# Changing a nanobody against a bacterial DUF5615 domain

The nanobody covers a helix on the target, a bacterial DUF5615 domain-containing protein, along with the loop and short helix that follow it. This surface mixes charged side chains, exposed hydrophobic ones and a pair of asparagines.

Target sequence: MKLLFDHNLSPRLVERLVDLYPNSNHLYLMGLDQASDQVIWETAKLQDYLIVTKDSDFNELLILKGFPPKIIWIRLGNCTTKAIESLLRDNYEIILTFLQNNVMRIIALS

Starting nanobody: QVQLQESGGGLVQAGGSLRLSCAASGSTSNIKFMGWYRQAPGKQREFVAISTDERTYYAGSVKGRFTISRDNAKNTVYLQMNSLEPEDTAVYYCNVYVGGQWYWGQGTQVTVSA

Modelled complex:
């Protein structure tokens, strides 16, 4: 299970989560820091990432383009990278179940 | 593009030790992460250890028994495996992150007999 972190999340999350979410990536580290949401969507689709974002704008793309990818929507508001790391760790089993579900497109975490 | 060459696998009795090596070649300027994953028969590939620019990370099941190290001049990562147990039996894969991309080795077999 591998994650793609968008611009609003720290690239340090890739390192911090290597044990539970191996081979995750970040748009900045991929050289895609200026990419549109559509480019990010297509990258995640082709490379089998789950998109992790604080932004609700991916909901519109999900409606228009469907599966894949799936989206993890972080609803913590203003928060630290440590808080986001803890959220993803604490919800690992729920996210794993979500990945295996063929109906759910998005999961909100708070 | 990056090529990875693993070595050091083999058969060992429980309680024994092995040292794995993985040398990276090709487009290897500034490798950010070098590490090891393993896959036991019938199981998913799992994290073992990784070395970053700042720290080392270990799976709980190997902490205290395995030690990861790297030689940046040789673009080589090592895994010293001590106090081996039969459940450590797996194919061990080298994994590196460079240029925004993850690369995998072909794997080396480690077999720990009772």
């Amino acid at each position: 299970m591998k994650l793609l972190f968008d611009h609003n999340l720290s690239p340090r999350l890739v390192e911090r989560l290597v044990d539970l979410y191996p081979n995750s990536n970040h748009l900045y580290l991929m050289g895609l820091d200026q990419a549109s949401d559509q480019v990010i969507w297509e990258t995640a689709k082709l490379q089998d990432y789950l998109i992790v974002t604080k932004d609700s704008d991916f909901n519109e793309l999900l409606i228009l383009k469907g599966f894949p990818p799936k989206i993890i929507w972080i609803r913590l508001g203003n928060c630290t990278t440590k808080a986001i790391e803890s959220l993803l760790r604490d919800n690992y089993e729920i996210i794993l179940t979500f990945l295996q579900n063929n109906v759910m497109r998005i999961i909100a975490l708070s | 593009q990056v090529q990875l060459q693993e070595s050091g696998g083999g058969l060992v009795q429980a309680g024994g030790s092995l040292r794995l090596s993985c040398a990276a070649s090709g487009s290897t300027s500034n490798i950010k992460f070098m590490g090891w994953y393993r896959q036991a028969p019938g199981k998913q590939r799992e994290f073992v250890a990784i070395s970053t620019d700042e720290r080392t990370y270990y799976a709980g099941s190997v902490k205290g028994r395995f030690t990861i190290s790297r030689d940046n001049a040789k673009n080589t990562v090592y895994l010293q495996m001590n106090s081996l147990e039969p459940e450590d039996t797996a194919v061990y894969y080298c994994n590196v992150y460079v240029g925004g991309q993850w690369y995998w080795g072909q794997g080396t077999q480690v077999t720990v007999s009772a």

All structures and effects here come from a model's assessment of the predicted interface, not from measurement. Numbering is sequential along each chain and follows no antibody scheme. Each candidate is built from, and compared with, the best design so far, the incumbent.

At the start, the binder's CDR2 faces target R12 and E15, while binder F47 and I50 cover target V18. CDR3 and the adjoining W104 lie along the target from N23 to L29.

## E54W and R55G

Changing these two CDR2 residues raises predicted affinity. Binder E54 forms a salt bridge with target R12 but also sits near the like-charged E15, whereas W54 rests against both. R55 only grazes E15, and G55 has no steady contact. Binder N95 loses its hydrogen bond to target N23. Neither change can be credited alone, and both carry forward in the new incumbent.

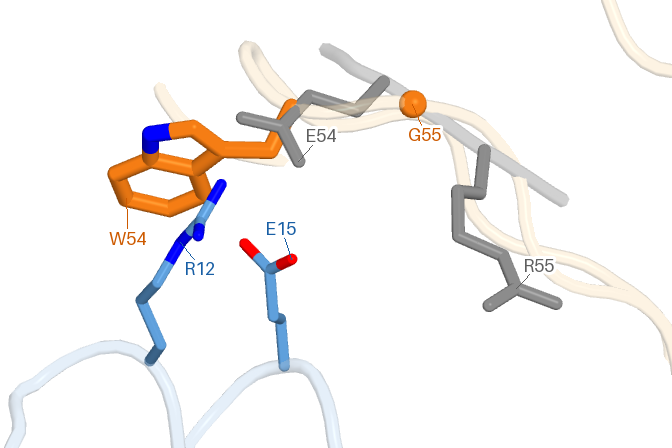
E54W and R55G near target R12 and E15, with old side chains in gray, new ones in orange and target residues in blue. Here and below, any dashes link polar atoms that lie close in one sampled model; the text follows the consensus of the predictions, so the two can differ.

## G100K

G100K, in CDR3, is strongly disfavored by the calculation. Lysine keeps the backbone hydrogen bond to target N25 and reaches M30, and the binder's N95 bond returns. However, binder Y97 loses contact with target L29, and F33 with E15. A side chain here may unsettle its neighbors.

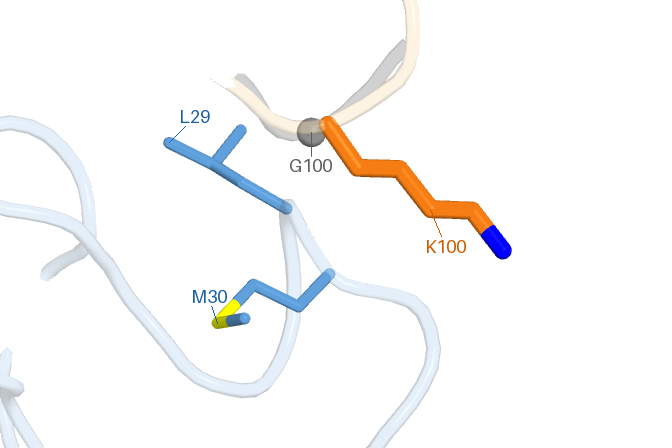
G100K beside target L29 and M30.

## K32V and Y97L

With K32V in CDR1 and Y97L in CDR3, predicted affinity falls sharply, and the model cannot place the binder reliably. K32 only brushes target L29, while Y97 lies against N25 and L29 and hydrogen-bonds to N25. Losing the tyrosine is the likelier cause, though this pair cannot establish that.

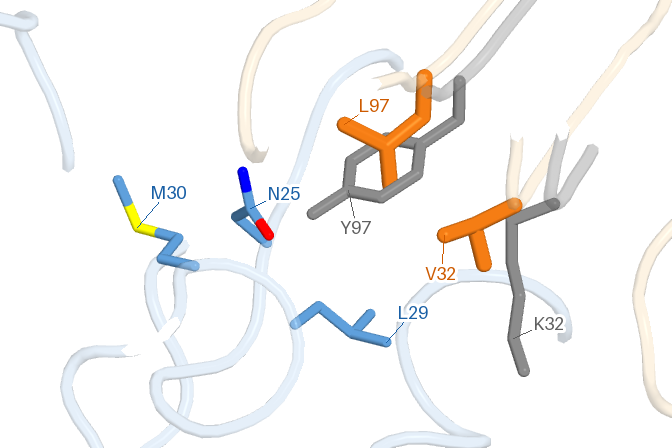
Y97L and K32V with target N25, L29 and M30.

## Y97F

The calculation disfavors Y97F. Phenylalanine still lies against target N25 and L29, but without the hydroxyl the hydrogen bond to N25 disappears. The ring seems enough to preserve the arrangement, with the hydroxyl adding something useful.

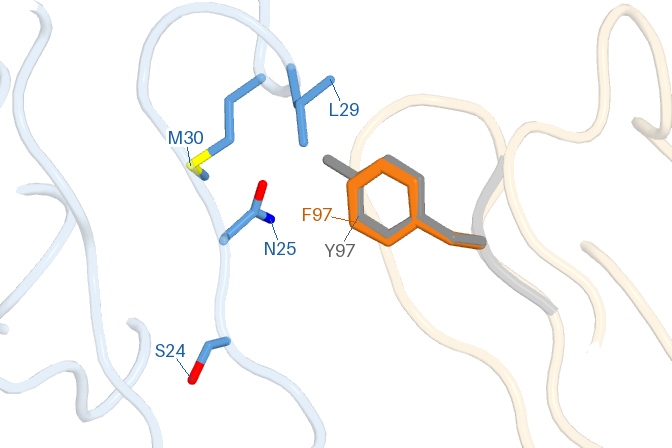
Y97F with target S24, N25, L29 and M30.

## T52L

Predicted affinity drops steeply for T52L in CDR2, and no dependable complex emerges. Threonine touches target E15 and hydrogen-bonds to it. Leucine is larger and wholly nonpolar, so it may crowd the carboxylate while offering it no partner.

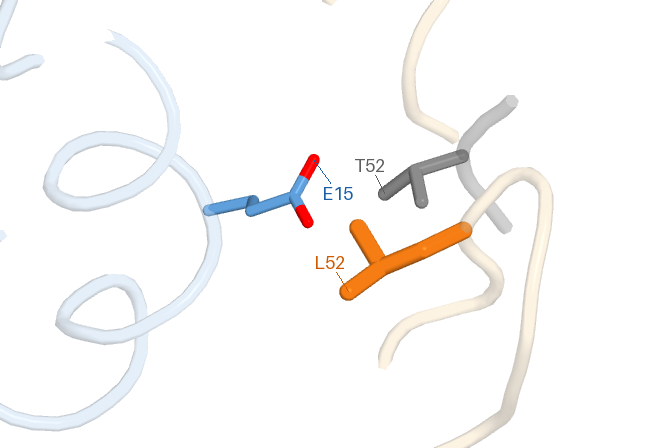
T52L next to target E15.

## Y57D

Y57D, also in CDR2, is heavily disfavored by the calculation, leaving the binder's position uncertain. The tyrosine leans on target E15 and hydrogen-bonds to it. Aspartate gives up that reach and puts a negative charge near an acidic part of the helix, which probably repels it.

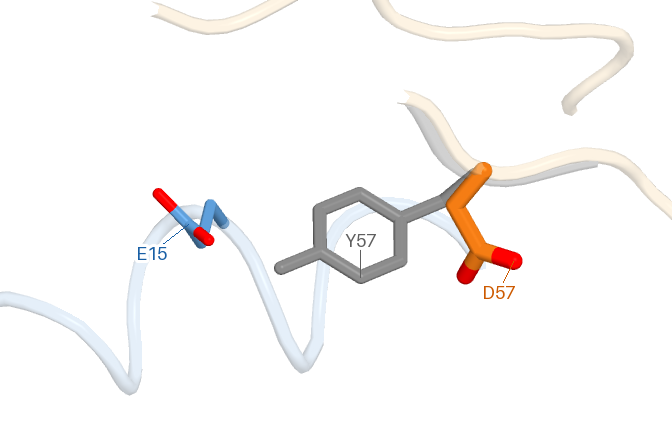
Y57D near target E15, with the variant laid onto the earlier design's pose.

## Y57K

Predicted affinity rises sharply with Y57K. Lysine trades the tyrosine's contacts with target E15 for a hydrogen bond to the backbone of R16. Binder F33 also loses its contact with E15, and T52 its hydrogen bond.

A flexible amine is a good donor for a backbone carbonyl, and the acidic character of this helix may help. Still, target R89 puts a like charge nearby, and the contacts do not fully explain so large a gain. This candidate becomes the incumbent, carrying E54W, R55G and Y57K.

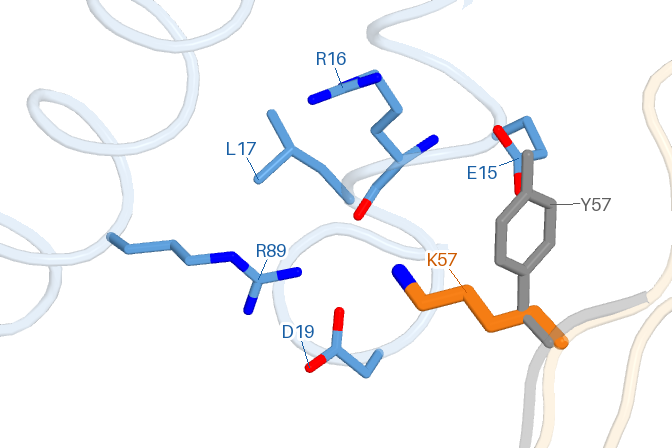
Y57K with target E15, R16, L17, D19 and R89.

## I50D

The calculation strongly disfavors I50D in CDR2 and finds no convincing placement. Isoleucine covers target V18, one hydrophobic side chain against another. Aspartate would have to shed water to sit there, with little in return.

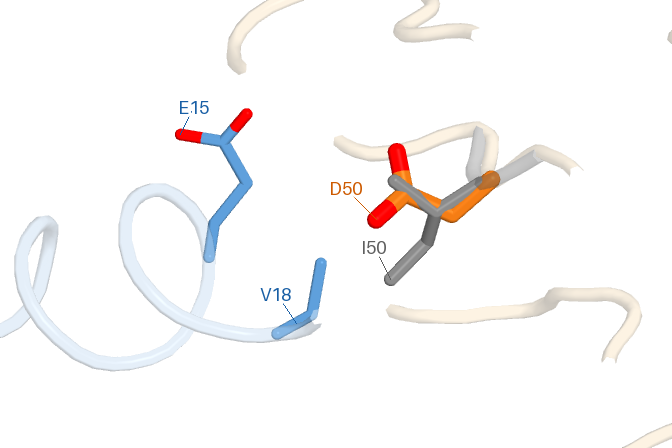
I50D near target E15 and V18, with the variant laid onto the earlier design's pose.

## Y97D

For Y97D, predicted affinity falls a long way and the docking becomes unreliable. Tyrosine spans target N25 and L29 and hydrogen-bonds to the former. Aspartate can accept hydrogen bonds, but is probably too short and too polar to replace the ring.

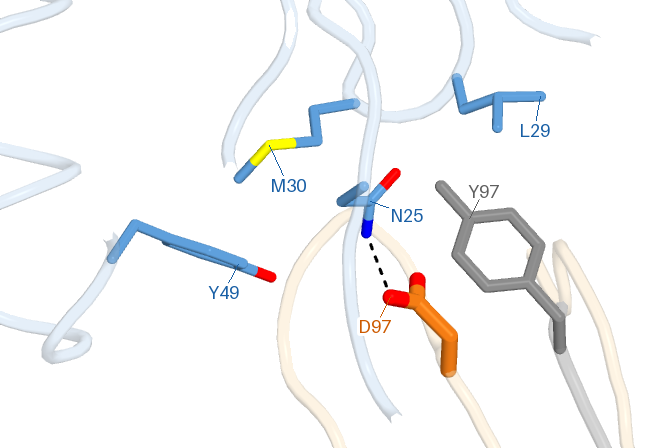
Y97D with target N25, L29, M30 and Y49.

## W54E

Restoring glutamate with W54E leaves predicted affinity about level. Like tryptophan, it touches target R12 and E15. It adds contact with R16, salt bridges to both arginines and a backbone hydrogen bond to E15, although it sits near that residue's negative charge. Binder T52 regains its bond to E15, F33 shifts from L29 to E15, and K32 meets L29.

More contacts thus bring no clear gain, and tryptophan appears dispensable in this background. The incumbent keeps W54.

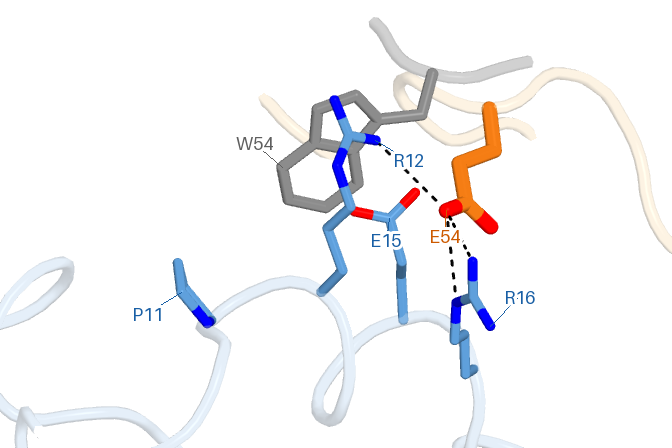
W54E with target P11, R12, E15 and R16.

## G100F

G100F is disfavored by the calculation. The backbone hydrogen bond to target N25 survives, and the ring adds contacts with L29 and M30 that look chemically suitable. Those contacts do not explain the decline. Since lysine also loses here, the loop may depend on glycine's small size or backbone freedom.

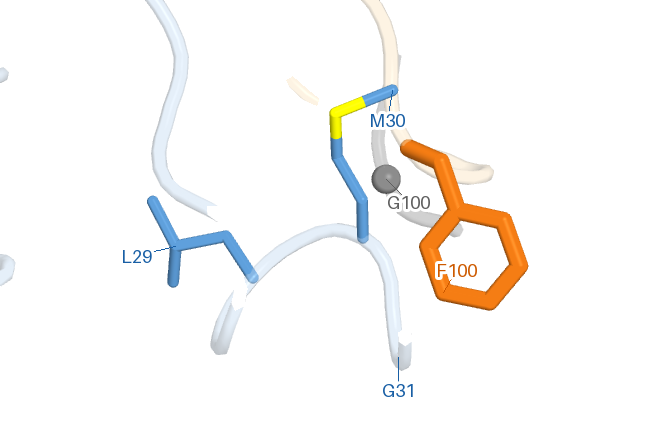
G100F beside target L29, M30 and G31.

## F33Y and K57R

Together, F33Y in CDR1 and K57R leave predicted affinity essentially unchanged. Binder F33 lies against target V14 and L29, whereas Y33 touches E15 instead. Arginine keeps the bond to the R16 backbone and stays near R89. It adds contact with R16, plus a salt bridge and a hydrogen bond to the backbone of E15. Binder K32 now meets L29, and W102 meets V18. The two changes could be neutral or could offset each other, and the incumbent stands.

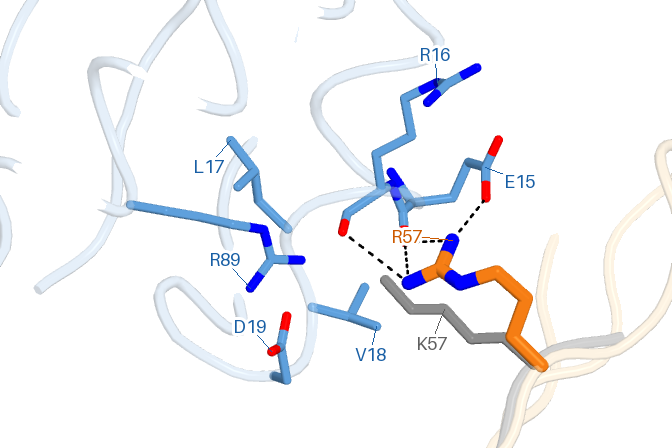
K57R with target E15, R16, L17, V18, D19 and R89.

## F33H and I50Q

Combining F33H with I50Q sends predicted affinity far down, with no trustworthy complex. The original residues cover target V14, L29 and V18. Both replacements are more polar and plausibly suit this hydrophobic patch less well, but their effects cannot be separated.

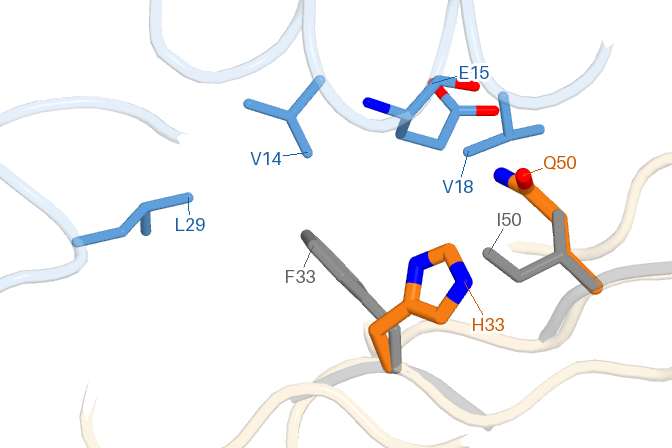
F33H and I50Q near target V14, E15, V18 and L29, with the variant laid onto the earlier design's pose.

## W102H

W102H, in CDR3, is strongly disfavored by the calculation. Histidine retains the contact with target N23 and the hydrogen bond to the S24 backbone, and adds one to the P22 backbone. Binder F33 moves from L29 toward E15 and V18. The contacts give no clear reason for such a loss, though the larger indole may fill this space better.

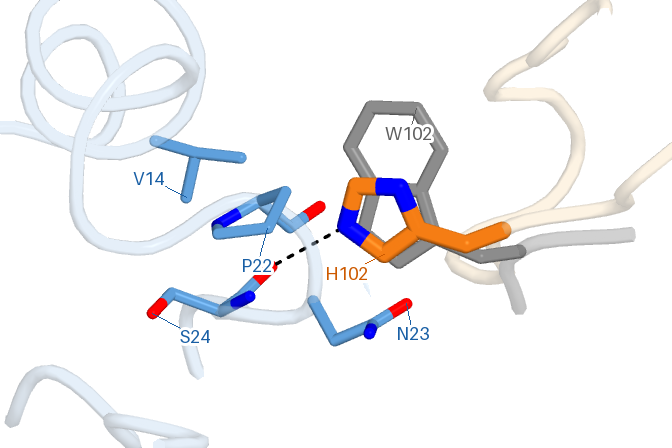
W102H with target V14, P22, N23 and S24.

## F33L and W54R

Predicted affinity falls when F33L is paired with W54R. Leucine touches target E15 in place of V14 and L29. Arginine forms a salt bridge with E15 but lies against the like-charged R12. Binder D53 also comes near E15, and W102 gains contact with V18. Lost hydrophobic cover or charge repulsion could each be responsible.

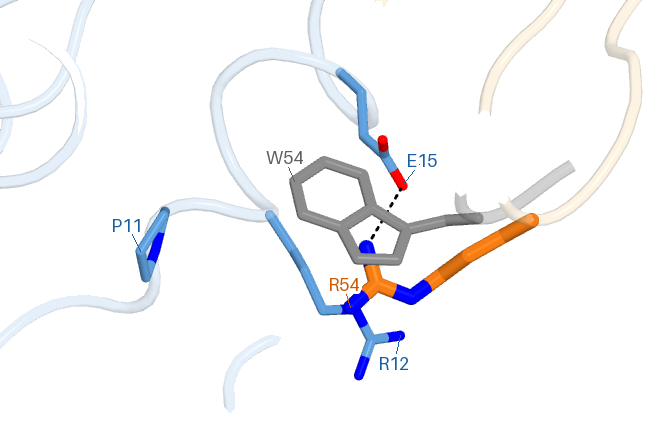
W54R with target P11, R12 and E15.

## F33Y and Y97D

The calculation heavily disfavors F33Y with Y97D and cannot settle on a binding position. Both original rings touch target L29, with F33 also covering V14 and Y97 bonding to N25. Y97D alone already causes a similar drop, so this candidate says little about F33Y.

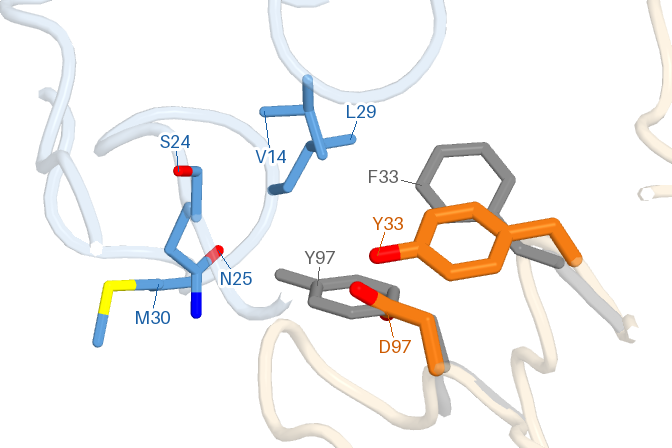
F33Y and Y97D near target V14, S24, N25, L29 and M30, with the variant laid onto the earlier design's pose.

## F33Y

On its own, F33Y lowers predicted affinity sharply, and the complex is no longer well defined. The added hydroxyl may fit poorly where phenylalanine meets target V14 and L29. Because the same change is tolerated alongside K57R, arginine apparently compensates, perhaps through its extra bonds to E15.

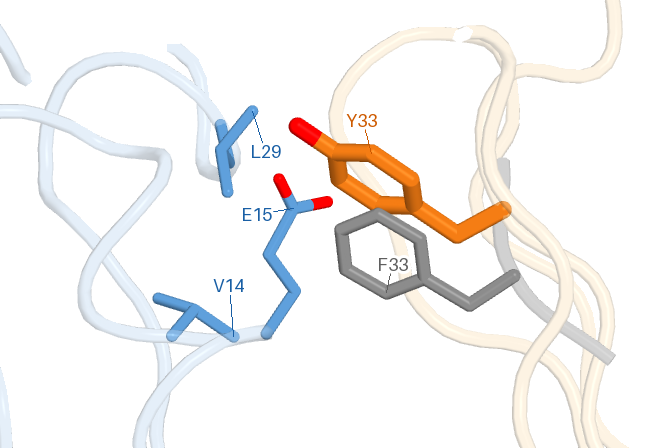
F33Y with target V14, E15 and L29.

## F33P and K57T

F33P with K57T is strongly disfavored by the calculation and yields no credible arrangement. Proline removes the aromatic ring over target V14 and L29 and constrains the backbone. Threonine is uncharged and probably too short to reach the R16 backbone as lysine does. Either could account for the loss.

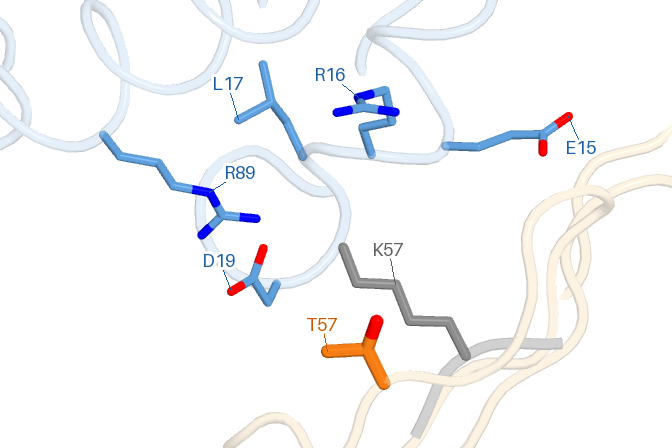
K57T with target E15, R16, L17, D19 and R89.

## Y97I

Predicted affinity plunges with Y97I, and the binder's placement is again uncertain. Isoleucine is hydrophobic, but offers target N25 and L29 neither a flat ring nor a hydroxyl. Among the replacements tried here, only phenylalanine preserves a well-defined complex, suggesting that aromatic shape matters.

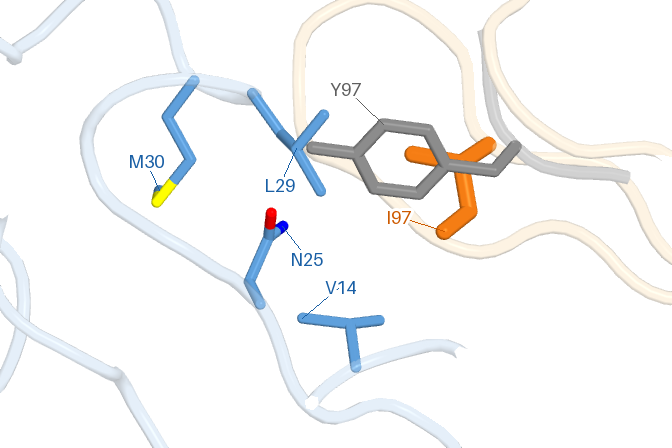
Y97I with target V14, N25, L29 and M30.

## What this target wants from a binder

The best design overall carries E54W, R55G and Y57K. Its predicted affinity is far above that of the starting nanobody, and its interface is modelled with confidence.

Final nanobody: QVQLQESGGGLVQAGGSLRLSCAASGSTSNIKFMGWYRQAPGKQREFVAISTDWGTKYAGSVKGRFTISRDNAKNTVYLQMNSLEPEDTAVYYCNVYVGGQWYWGQGTQVTVSA

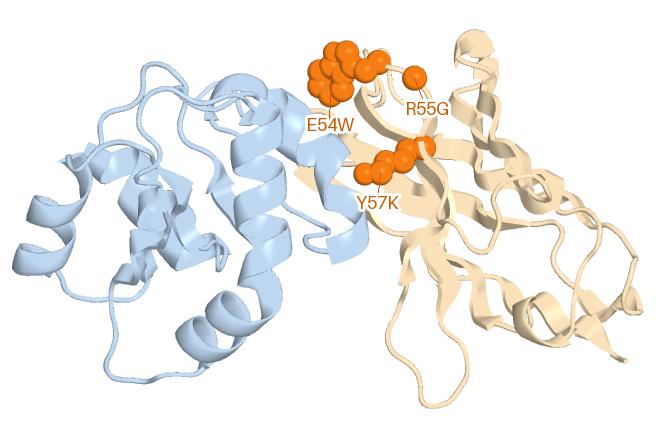
The final complex, with the target in pale blue, the binder in pale orange and side chains that differ from the start as orange spheres.

The predictions favor hydrophobic cover for target V14, V18 and L29, supplied by binder F33 and I50. Along the target's loop and short helix, they favor Y97 with both ring and hydroxyl, glycine at 100 and a large indole at 102. Framework residues Y37, F47 and W104 contact the target between V18 and N23, but no candidate tests them.

On the charged helix, the predictions favor a small polar T52 and a long, positive side chain at binder position 57 that reaches the target's R16 backbone. Lysine gives the clearest gain, while arginine is tested only alongside F33Y. Position 54 is more permissive, accepting tryptophan or glutamate.

The calculations argue against acidic residues at binder positions 50, 57 and 97, nonaromatic residues at 97, bulk at 52 or 100, histidine at 102, and F33Y without a compensating change. Extra contacts alone are a poor guide on this surface, since several candidates add them without raising predicted affinity.